The target was a MIP18 family-like domain-containing protein from Dyadobacter, possibly a single domain of it: MQTTPETEAEILQERAFRILKTVIDPELYVNIIDLGLVYEVVFAPGLVQVKMTLSTPHCPLGEAIVGRVDEVMSGEFPDRETVVTLVWEPAWTPEMITEAGKRAL

The starting binder was a 115-residue nanobody (VHH): EVQLVESGGGLVQTGDSLRLSCAASGSTSNIKRTAWFRQAPGKQRELVARVKRDDSPLYADFAKVRFTISRDTAKQTVYLQMSSLRPEDTAVYYCAVTVPGLSYWGQGTQVTVSS

Numbering is sequential along each chain and follows no antibody scheme. The site on the target comprised a strand running from Glu81 to Leu86, a helical face bearing Glu63, Val66 and Asp70, and loops around Pro45 and Asp79.

In the starting complex, binder Lys32 and Arg33 in CDR1 formed salt bridges with target Asp70. Arg33 also paired with target Glu81, as did Arg50 in CDR2. Leu102 in CDR3 lay against target Leu86. From the binder framework, Phe37 and Trp105 met the strand, while Gln44, Glu46 and Leu47 met the target's Pro45 loop. All structures, and every gain, loss or lack of change described here, were computed rather than measured.

Each design was made from the parent sequence, meaning the best sequence up to that point. All substitutions were in the binder.

## Design 1

Predicted affinity fell sharply with p.Ala35Lys/p.Arg50Tyr/p.Pro100Arg. Tyr50 stayed against target Glu81 but could not form a salt bridge. New bridges linked Lys35 in CDR1 to target Glu81 and Arg100 in CDR3 to target Glu63, but the framework lost contacts, including the backbone hydrogen bond from binder Leu47 to target Pro45. The added charge pairs apparently did not offset these losses.

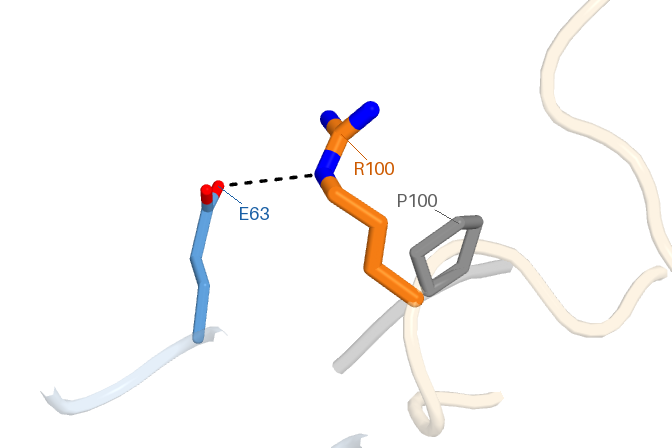
Close-up of p.Pro100Arg with target Glu63, showing the old side chain in gray, the new one in orange and the target in blue. Each close-up shows one of several predicted models, with close polar atoms joined by dashes; the text counts only contacts that most of the models share.

## Design 2

The p.Arg33Ser/p.Leu58Arg design came out far behind in the prediction and could not be placed reliably on the target. Arg33 had bridged target Asp70 and Glu81 and hydrogen-bonded to the backbone of target Thr82, a network that short, neutral serine is unlikely to reproduce. Leu58 in CDR2 had only grazed the target's Asp79 loop, although its replacement may also have mattered.

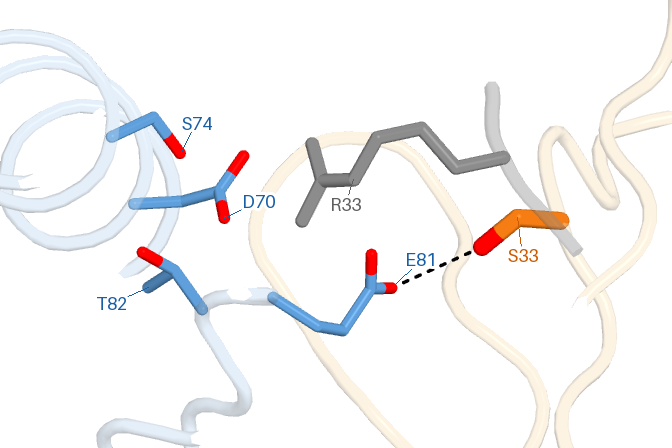
The p.Arg33Ser substitution with target Asp70, Ser74, Glu81 and Thr82.

## Design 3

With p.Leu102Pro/p.Ser103Thr in CDR3, predicted affinity rose, and this design became the parent sequence. Pro102 kept the contact with target Leu86. Whereas Ser103 had only skimmed the strand, Thr103 rested on target Val83 and hydrogen-bonded to the backbone of target Val84, including through its own backbone. Binder Phe37 also reached target Val83, and binder Leu47 reached target Glu81. Closer pairing with the strand plausibly explained the gain, but neither substitution was tested alone.

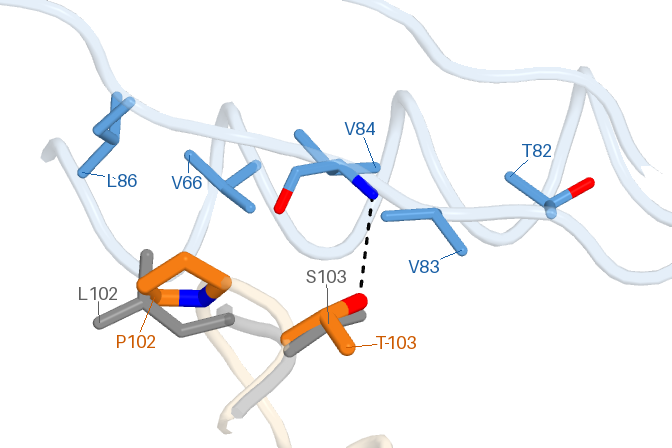
The p.Leu102Pro/p.Ser103Thr substitutions with target Val66, Thr82, Val83, Val84 and Leu86.

## Design 4

The p.Arg50Leu/p.Pro102Lys pair was expected to reduce affinity greatly. Leu50 touched target Glu81 without balancing its charge, and Lys102 left target Leu86 for a salt bridge with target Glu63. The binder also sat differently on the target, suggesting that these exchanges of charged and nonpolar side chains did not suit the original arrangement.

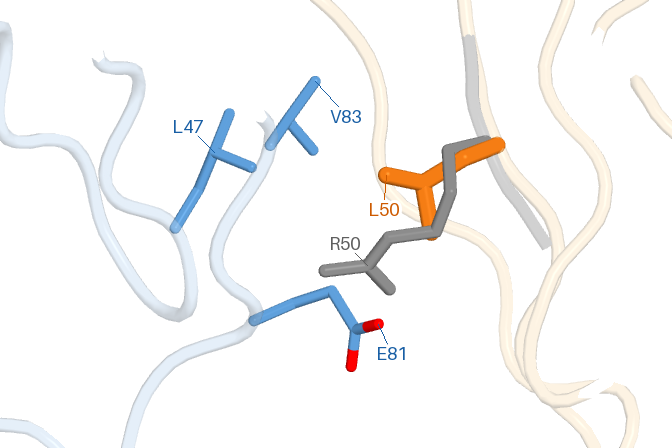
The p.Arg50Leu substitution with target Leu47, Glu81 and Val83, the old binder superimposed on the new pose.

## Design 5

By the model, p.Lys32Leu/p.Ser56Ala/p.Pro100Arg was less likely to bind. Leu32 gave up the salt bridge to target Asp70, and Arg100 only brushed target Glu63 and Ala64, supplying no replacement. Position 56 in CDR2 had no stable contact before or after. The lost charge pair may have contributed, along with the separation of binder Phe37 from target Val83.

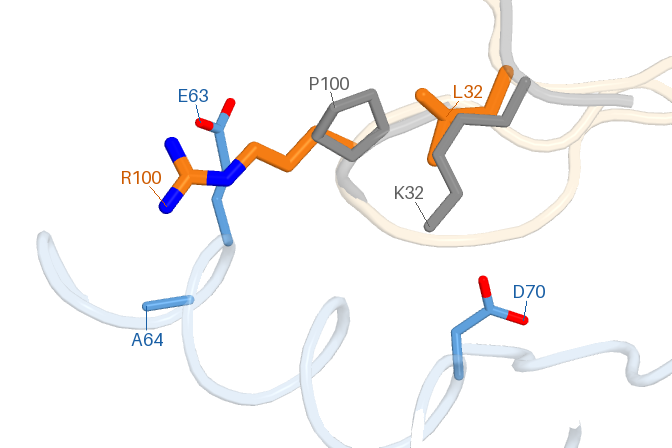
The p.Lys32Leu/p.Pro100Arg substitutions with target Glu63, Ala64 and Asp70.

## Design 6

Predicted affinity was essentially unchanged by p.Leu58Val/p.Thr103Ser, and the parent sequence was kept. Val58 lost a marginal contact with the target's Asp79 loop, and a few other contacts came and went. Ser103 reproduced threonine's interactions with target Val83 and Val84, so the threonine methyl group appeared unnecessary for strand pairing in this background.

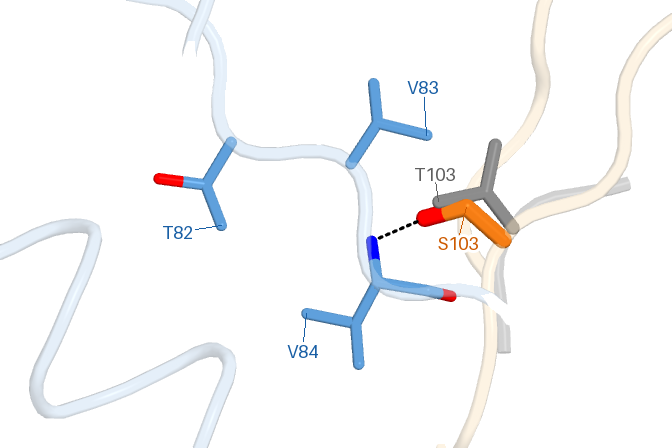
The p.Thr103Ser substitution beside target Thr82, Val83 and Val84.

## Design 7

The CDR3 pair p.Gly101Leu/p.Thr103Tyr came out behind in the prediction. Leu101 added nonpolar contacts with target Val66 and Leu86. Tyr103 stayed on target Val83 and hydrogen-bonded to target Glu81, but the bonds to the backbone of target Val84 disappeared, as did the bridge from binder Lys32 to target Asp70. The bulkier residues may have gained surface contact at the expense of strand alignment.

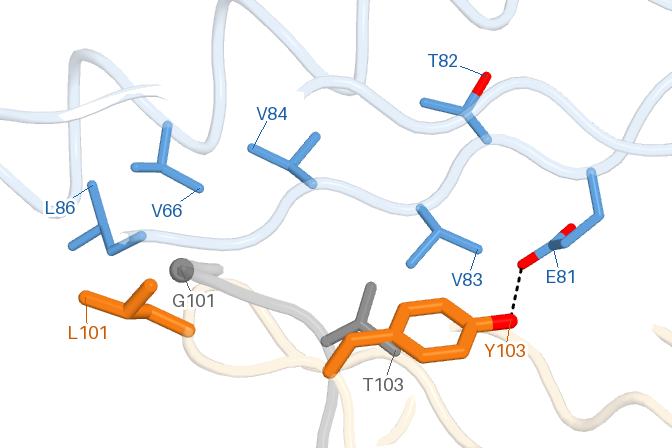
The p.Gly101Leu/p.Thr103Tyr substitutions with target Val66, Glu81, Val83, Val84 and Leu86.

## Design 8

A large fall in predicted affinity followed p.Arg33His/p.Arg50Lys/p.Pro102Asp. No dependable complex emerged, so any explanation rests on the parent's contacts. Histidine is shorter than arginine and mostly neutral, making it a poor candidate to span target Asp70 and Glu81. Lys50 preserved the positive charge, while Asp102 put an acid at a position that had faced nonpolar target Leu86.

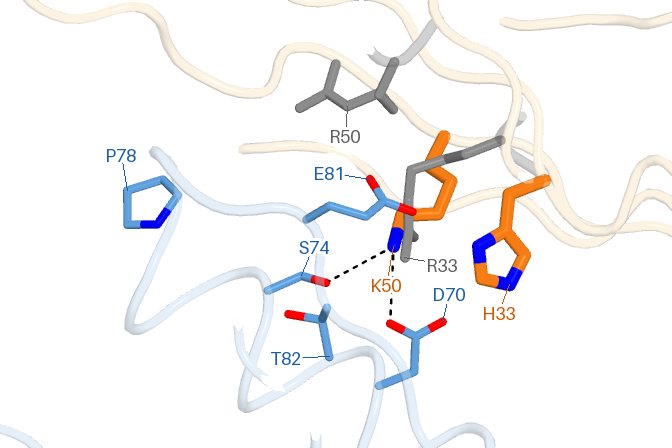
The p.Arg33His/p.Arg50Lys substitutions with target Asp70, Ser74, Pro78, Glu81 and Thr82.

## Design 9

The model made p.Ala35Leu/p.Leu58Ser/p.Thr98Leu far less likely to bind and left its orientation uncertain. All three original residues, including Thr98 in CDR3, had lightly touched target Glu81. Leucines at 35 and 98 might have crowded the salt bridges there, but such faint contacts did not establish a cause.

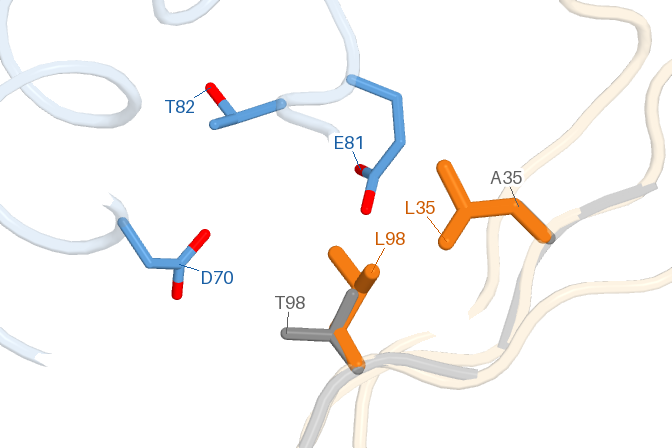
The p.Ala35Leu/p.Thr98Leu substitutions overlaid on the parent's pose, with target Asp70, Glu81 and Thr82.

## Design 10

For p.Arg50Thr/p.Pro100Leu, predicted affinity fell steeply. Thr50 replaced the salt bridge to target Glu81 with a hydrogen bond. Leu100 lay against target Glu63, and binder Pro102 lost contact with target Leu86. A neutral hydroxyl was probably a poor substitute for arginine's charge, though the CDR3 change could have shared responsibility.

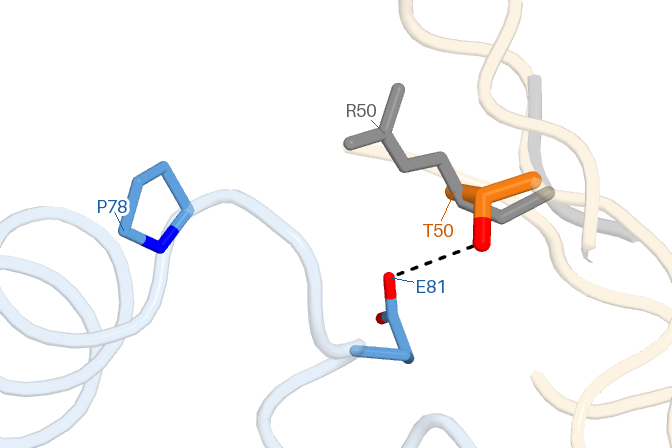
The p.Arg50Thr substitution with target Pro78 and Glu81.

## Design 11

The p.Lys32Arg/p.Thr98Ala/p.Pro102Phe design finished far behind its parent in the prediction. Arg32 retained the charge but not the salt bridge to target Asp70, Ala98 remained marginal, and Phe102 found no lasting contact despite being hydrophobic. Binder Arg50 also lost its bridge to target Glu81, and Thr103 lost its backbone pairing with target Val84, suggesting that the disruption spread beyond the substituted positions.

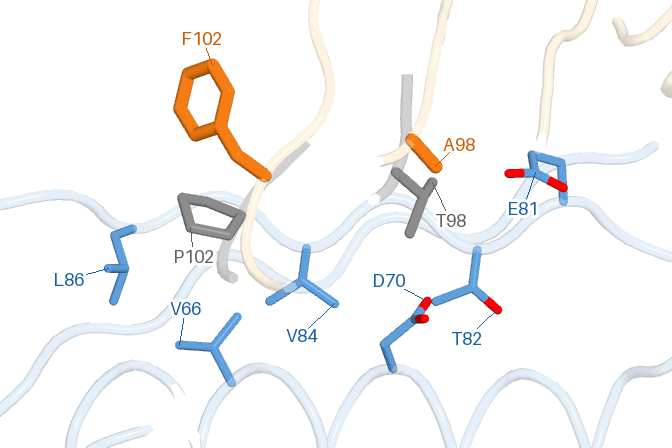
The p.Thr98Ala/p.Pro102Phe substitutions with target Val66, Asp70, Glu81, Thr82, Val84 and Leu86.

## Design 12

Together, p.Lys32Leu/p.Arg53Asn were expected to reduce affinity. Leu32 again forfeited the salt bridge to target Asp70, while position 53 in CDR2 made no persistent contact with either side chain. The missing bridge offered the simplest explanation, although removing two positive charges might also have weakened longer-range attraction to this acidic site.

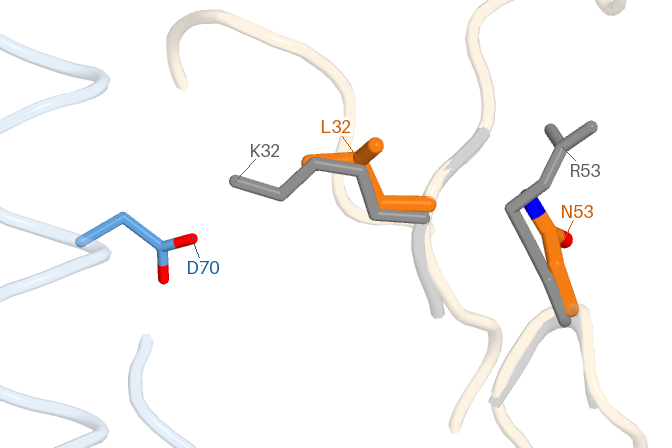
The p.Lys32Leu/p.Arg53Asn substitutions with target Asp70.

## Design 13

Predicted affinity dropped substantially with p.Leu58Gln/p.Thr98Ser/p.Thr103Ile, and no trustworthy binding geometry was found. Leu58 and Thr98 had been peripheral, whereas Thr103 had lain directly against target Val83 and Val84. Isoleucine adds bulk and lacks a hydroxyl, which might have disturbed that fit, but its effect was not isolated.

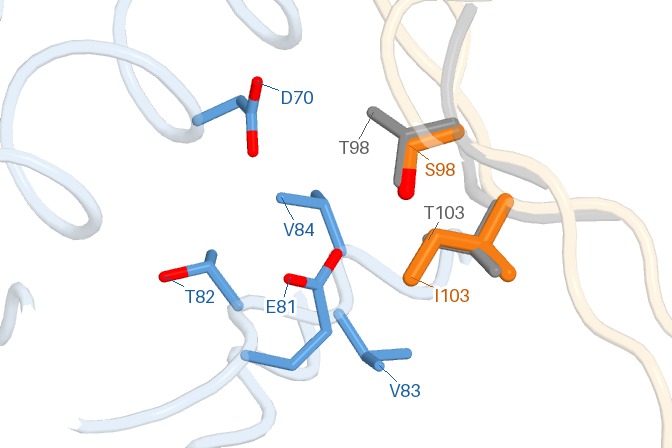
The p.Thr98Ser/p.Thr103Ile substitutions overlaid on the parent's pose, with target Asp70 and Glu81 to Val84.

## Design 14

With p.Gly101Lys/p.Thr103Ile, binding became much less likely, by the model. The complex was too uncertain for new contacts to be assigned. Lys101 put a long, charged side chain where flexible glycine had approached target Glu63 and Val66. The recurrence of Ile103 was consistent with a poor fit against the strand, although either change could have distorted CDR3.

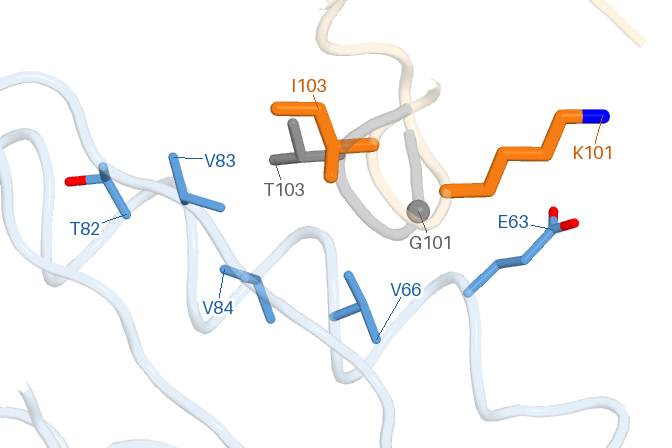
The p.Gly101Lys/p.Thr103Ile substitutions with target Glu63, Val66 and Thr82 to Val84.

## Design 15

The prediction put p.Arg33Thr/p.Thr103Trp far behind, with no well-defined placement. Threonine at 33 lacked the reach and charge with which arginine had engaged target Asp70 and Glu81. Tryptophan at 103 may also have been too large to allow backbone pairing with target Val84.

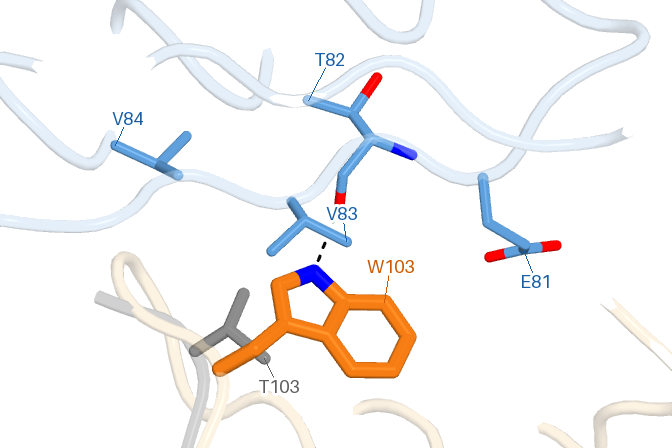
The p.Thr103Trp substitution beside target Glu81, Thr82, Val83 and Val84.

## Design 16

A large reduction in affinity was expected from p.Arg33Leu/p.Thr103Val, and the binding mode remained unresolved. Valine is close in shape to the threonine that had rested on target Val83, whereas leucine cannot supply arginine's salt bridges to target Asp70 and Glu81. Position 33 was therefore the likelier source of the loss.

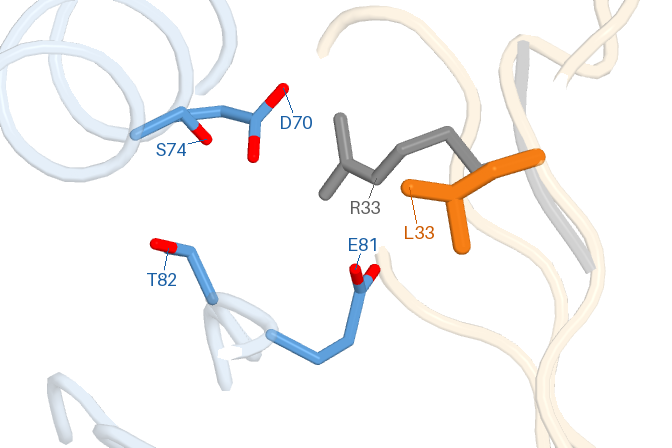
The p.Arg33Leu substitution overlaid on the parent's pose, with target Asp70, Ser74, Glu81 and Thr82.

## Design 17

The p.Lys32Leu/p.Pro100Arg/p.Pro102Leu design came out ahead in the prediction and became the parent sequence. Leu32 lost the bridge to target Asp70, but Arg100 formed one with target Glu63. Leu102 covered target Val66, Val84 and Leu86, where proline had engaged only Leu86, and binder Leu58 settled against target Asp79.

Design 5 had shared Leu32 and Arg100, differing only in having Ala56 and Pro102. Because position 56 had shown no stable contact, the comparison suggested that Leu102 helped in this background, perhaps by filling the nonpolar patch and positioning Arg100.

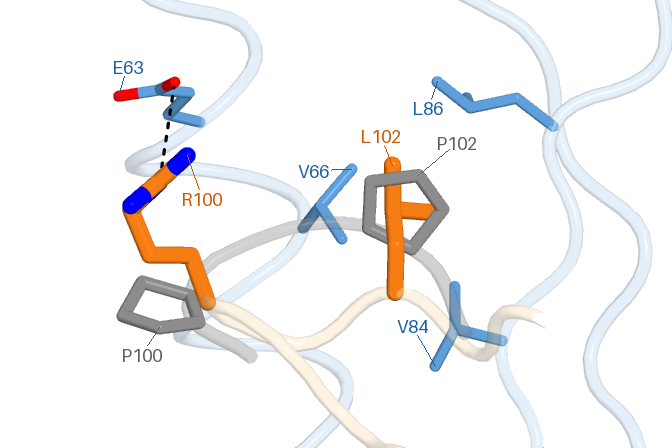
The p.Pro100Arg/p.Pro102Leu substitutions with target Glu63, Val66, Val84 and Leu86.

## Design 18

Relative to the new parent sequence, p.Arg50Asp/p.Leu58Ser/p.Arg100Tyr caused a steep fall in predicted affinity and gave no credible complex. The arginines paired with target Glu81 and Glu63 were both removed, along with the leucine resting on target Asp79 and Arg80. Asp50 may additionally have repelled target Glu81.

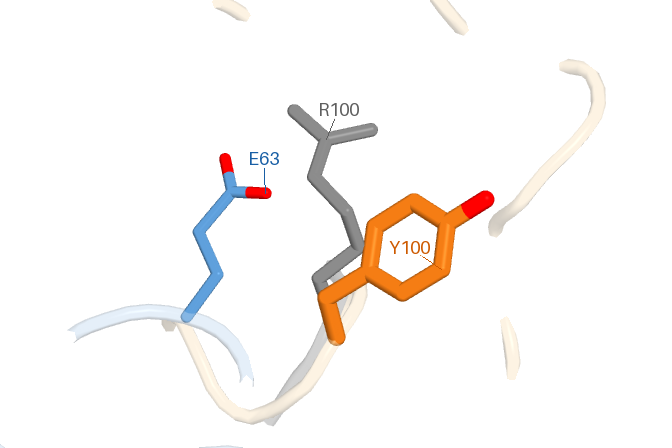
The p.Arg100Tyr substitution overlaid on the parent's pose, with target Glu63.

## Design 19

The p.Arg33Lys/p.Arg50Ala/p.Thr103Val design was less likely to bind, by the model. Lys33 preserved arginine's contacts and added a hydrogen bond to target Ser74, while Val103 maintained the strand contacts. Ala50 still touched target Glu81 but lost the salt bridge, the most plausible cause of the decline. New interactions from binder Lys52 to the backbone of target Pro78, and from binder Arg53 to target Asp70, may have softened the loss.

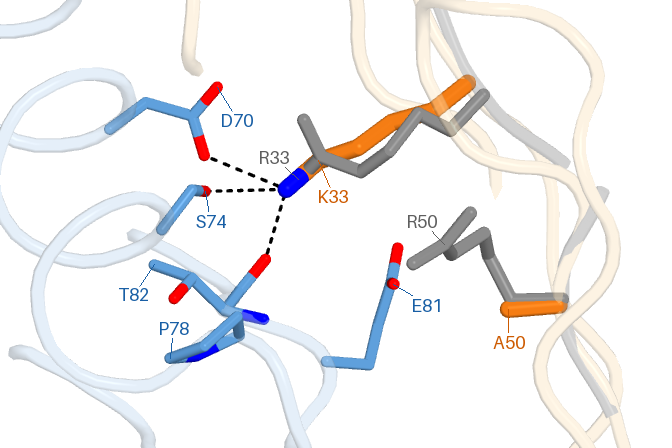
The p.Arg33Lys/p.Arg50Ala substitutions with target Asp70, Ser74, Pro78, Glu81 and Thr82.

## Final sequence and site preferences

Design 17 was the best overall in the prediction: EVQLVESGGGLVQTGDSLRLSCAASGSTSNILRTAWFRQAPGKQRELVARVKRDDSPLYADFAKVRFTISRDTAKQTVYLQMSSLRPEDTAVYYCAVTVRGLTYWGQGTQVTVSS

Its predicted affinity was far above that of the starting nanobody, and its interface was modelled with confidence. The net change was p.Lys32Leu/p.Pro100Arg/p.Ser103Thr, since position 102 had returned to leucine.

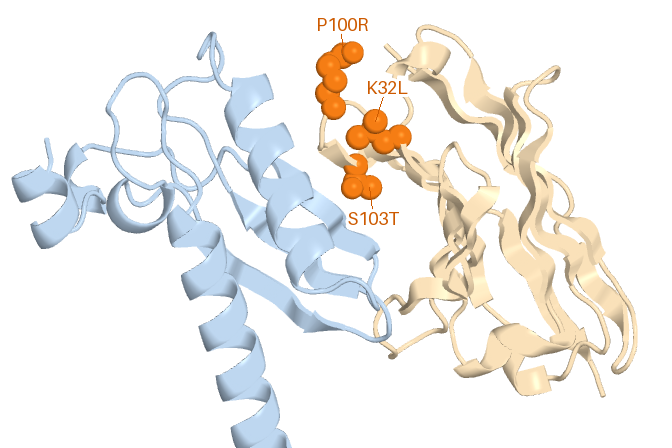
The whole final complex, with the target in pale blue, the binder in pale orange and side chains that differ from the start as orange spheres.

The predictions favored long, positively charged side chains at binder positions 33 and 50, facing target Asp70 and Glu81. Every design that replaced either arginine fell behind, although always alongside other substitutions, and only lysine reproduced the contacts at 33. The Lys32 salt bridge appeared useful but could be given up when Arg100, paired with target Glu63, came together with Leu102.

In CDR3, the predictions favored an aliphatic residue at 102, with leucine covering target Val66, Val84 and Leu86. Position 103 suited a compact side chain: threonine, serine and valine could each support backbone pairing with target Val84. Binder Leu58 and the unchanged framework residues Phe37, Gln44, Glu46, Leu47 and Trp105 completed the interface. The predictions disfavored designs that removed the positive charge at 33 or 50, put a charged or aromatic residue at 102, or added bulk at 35, 101 or 103.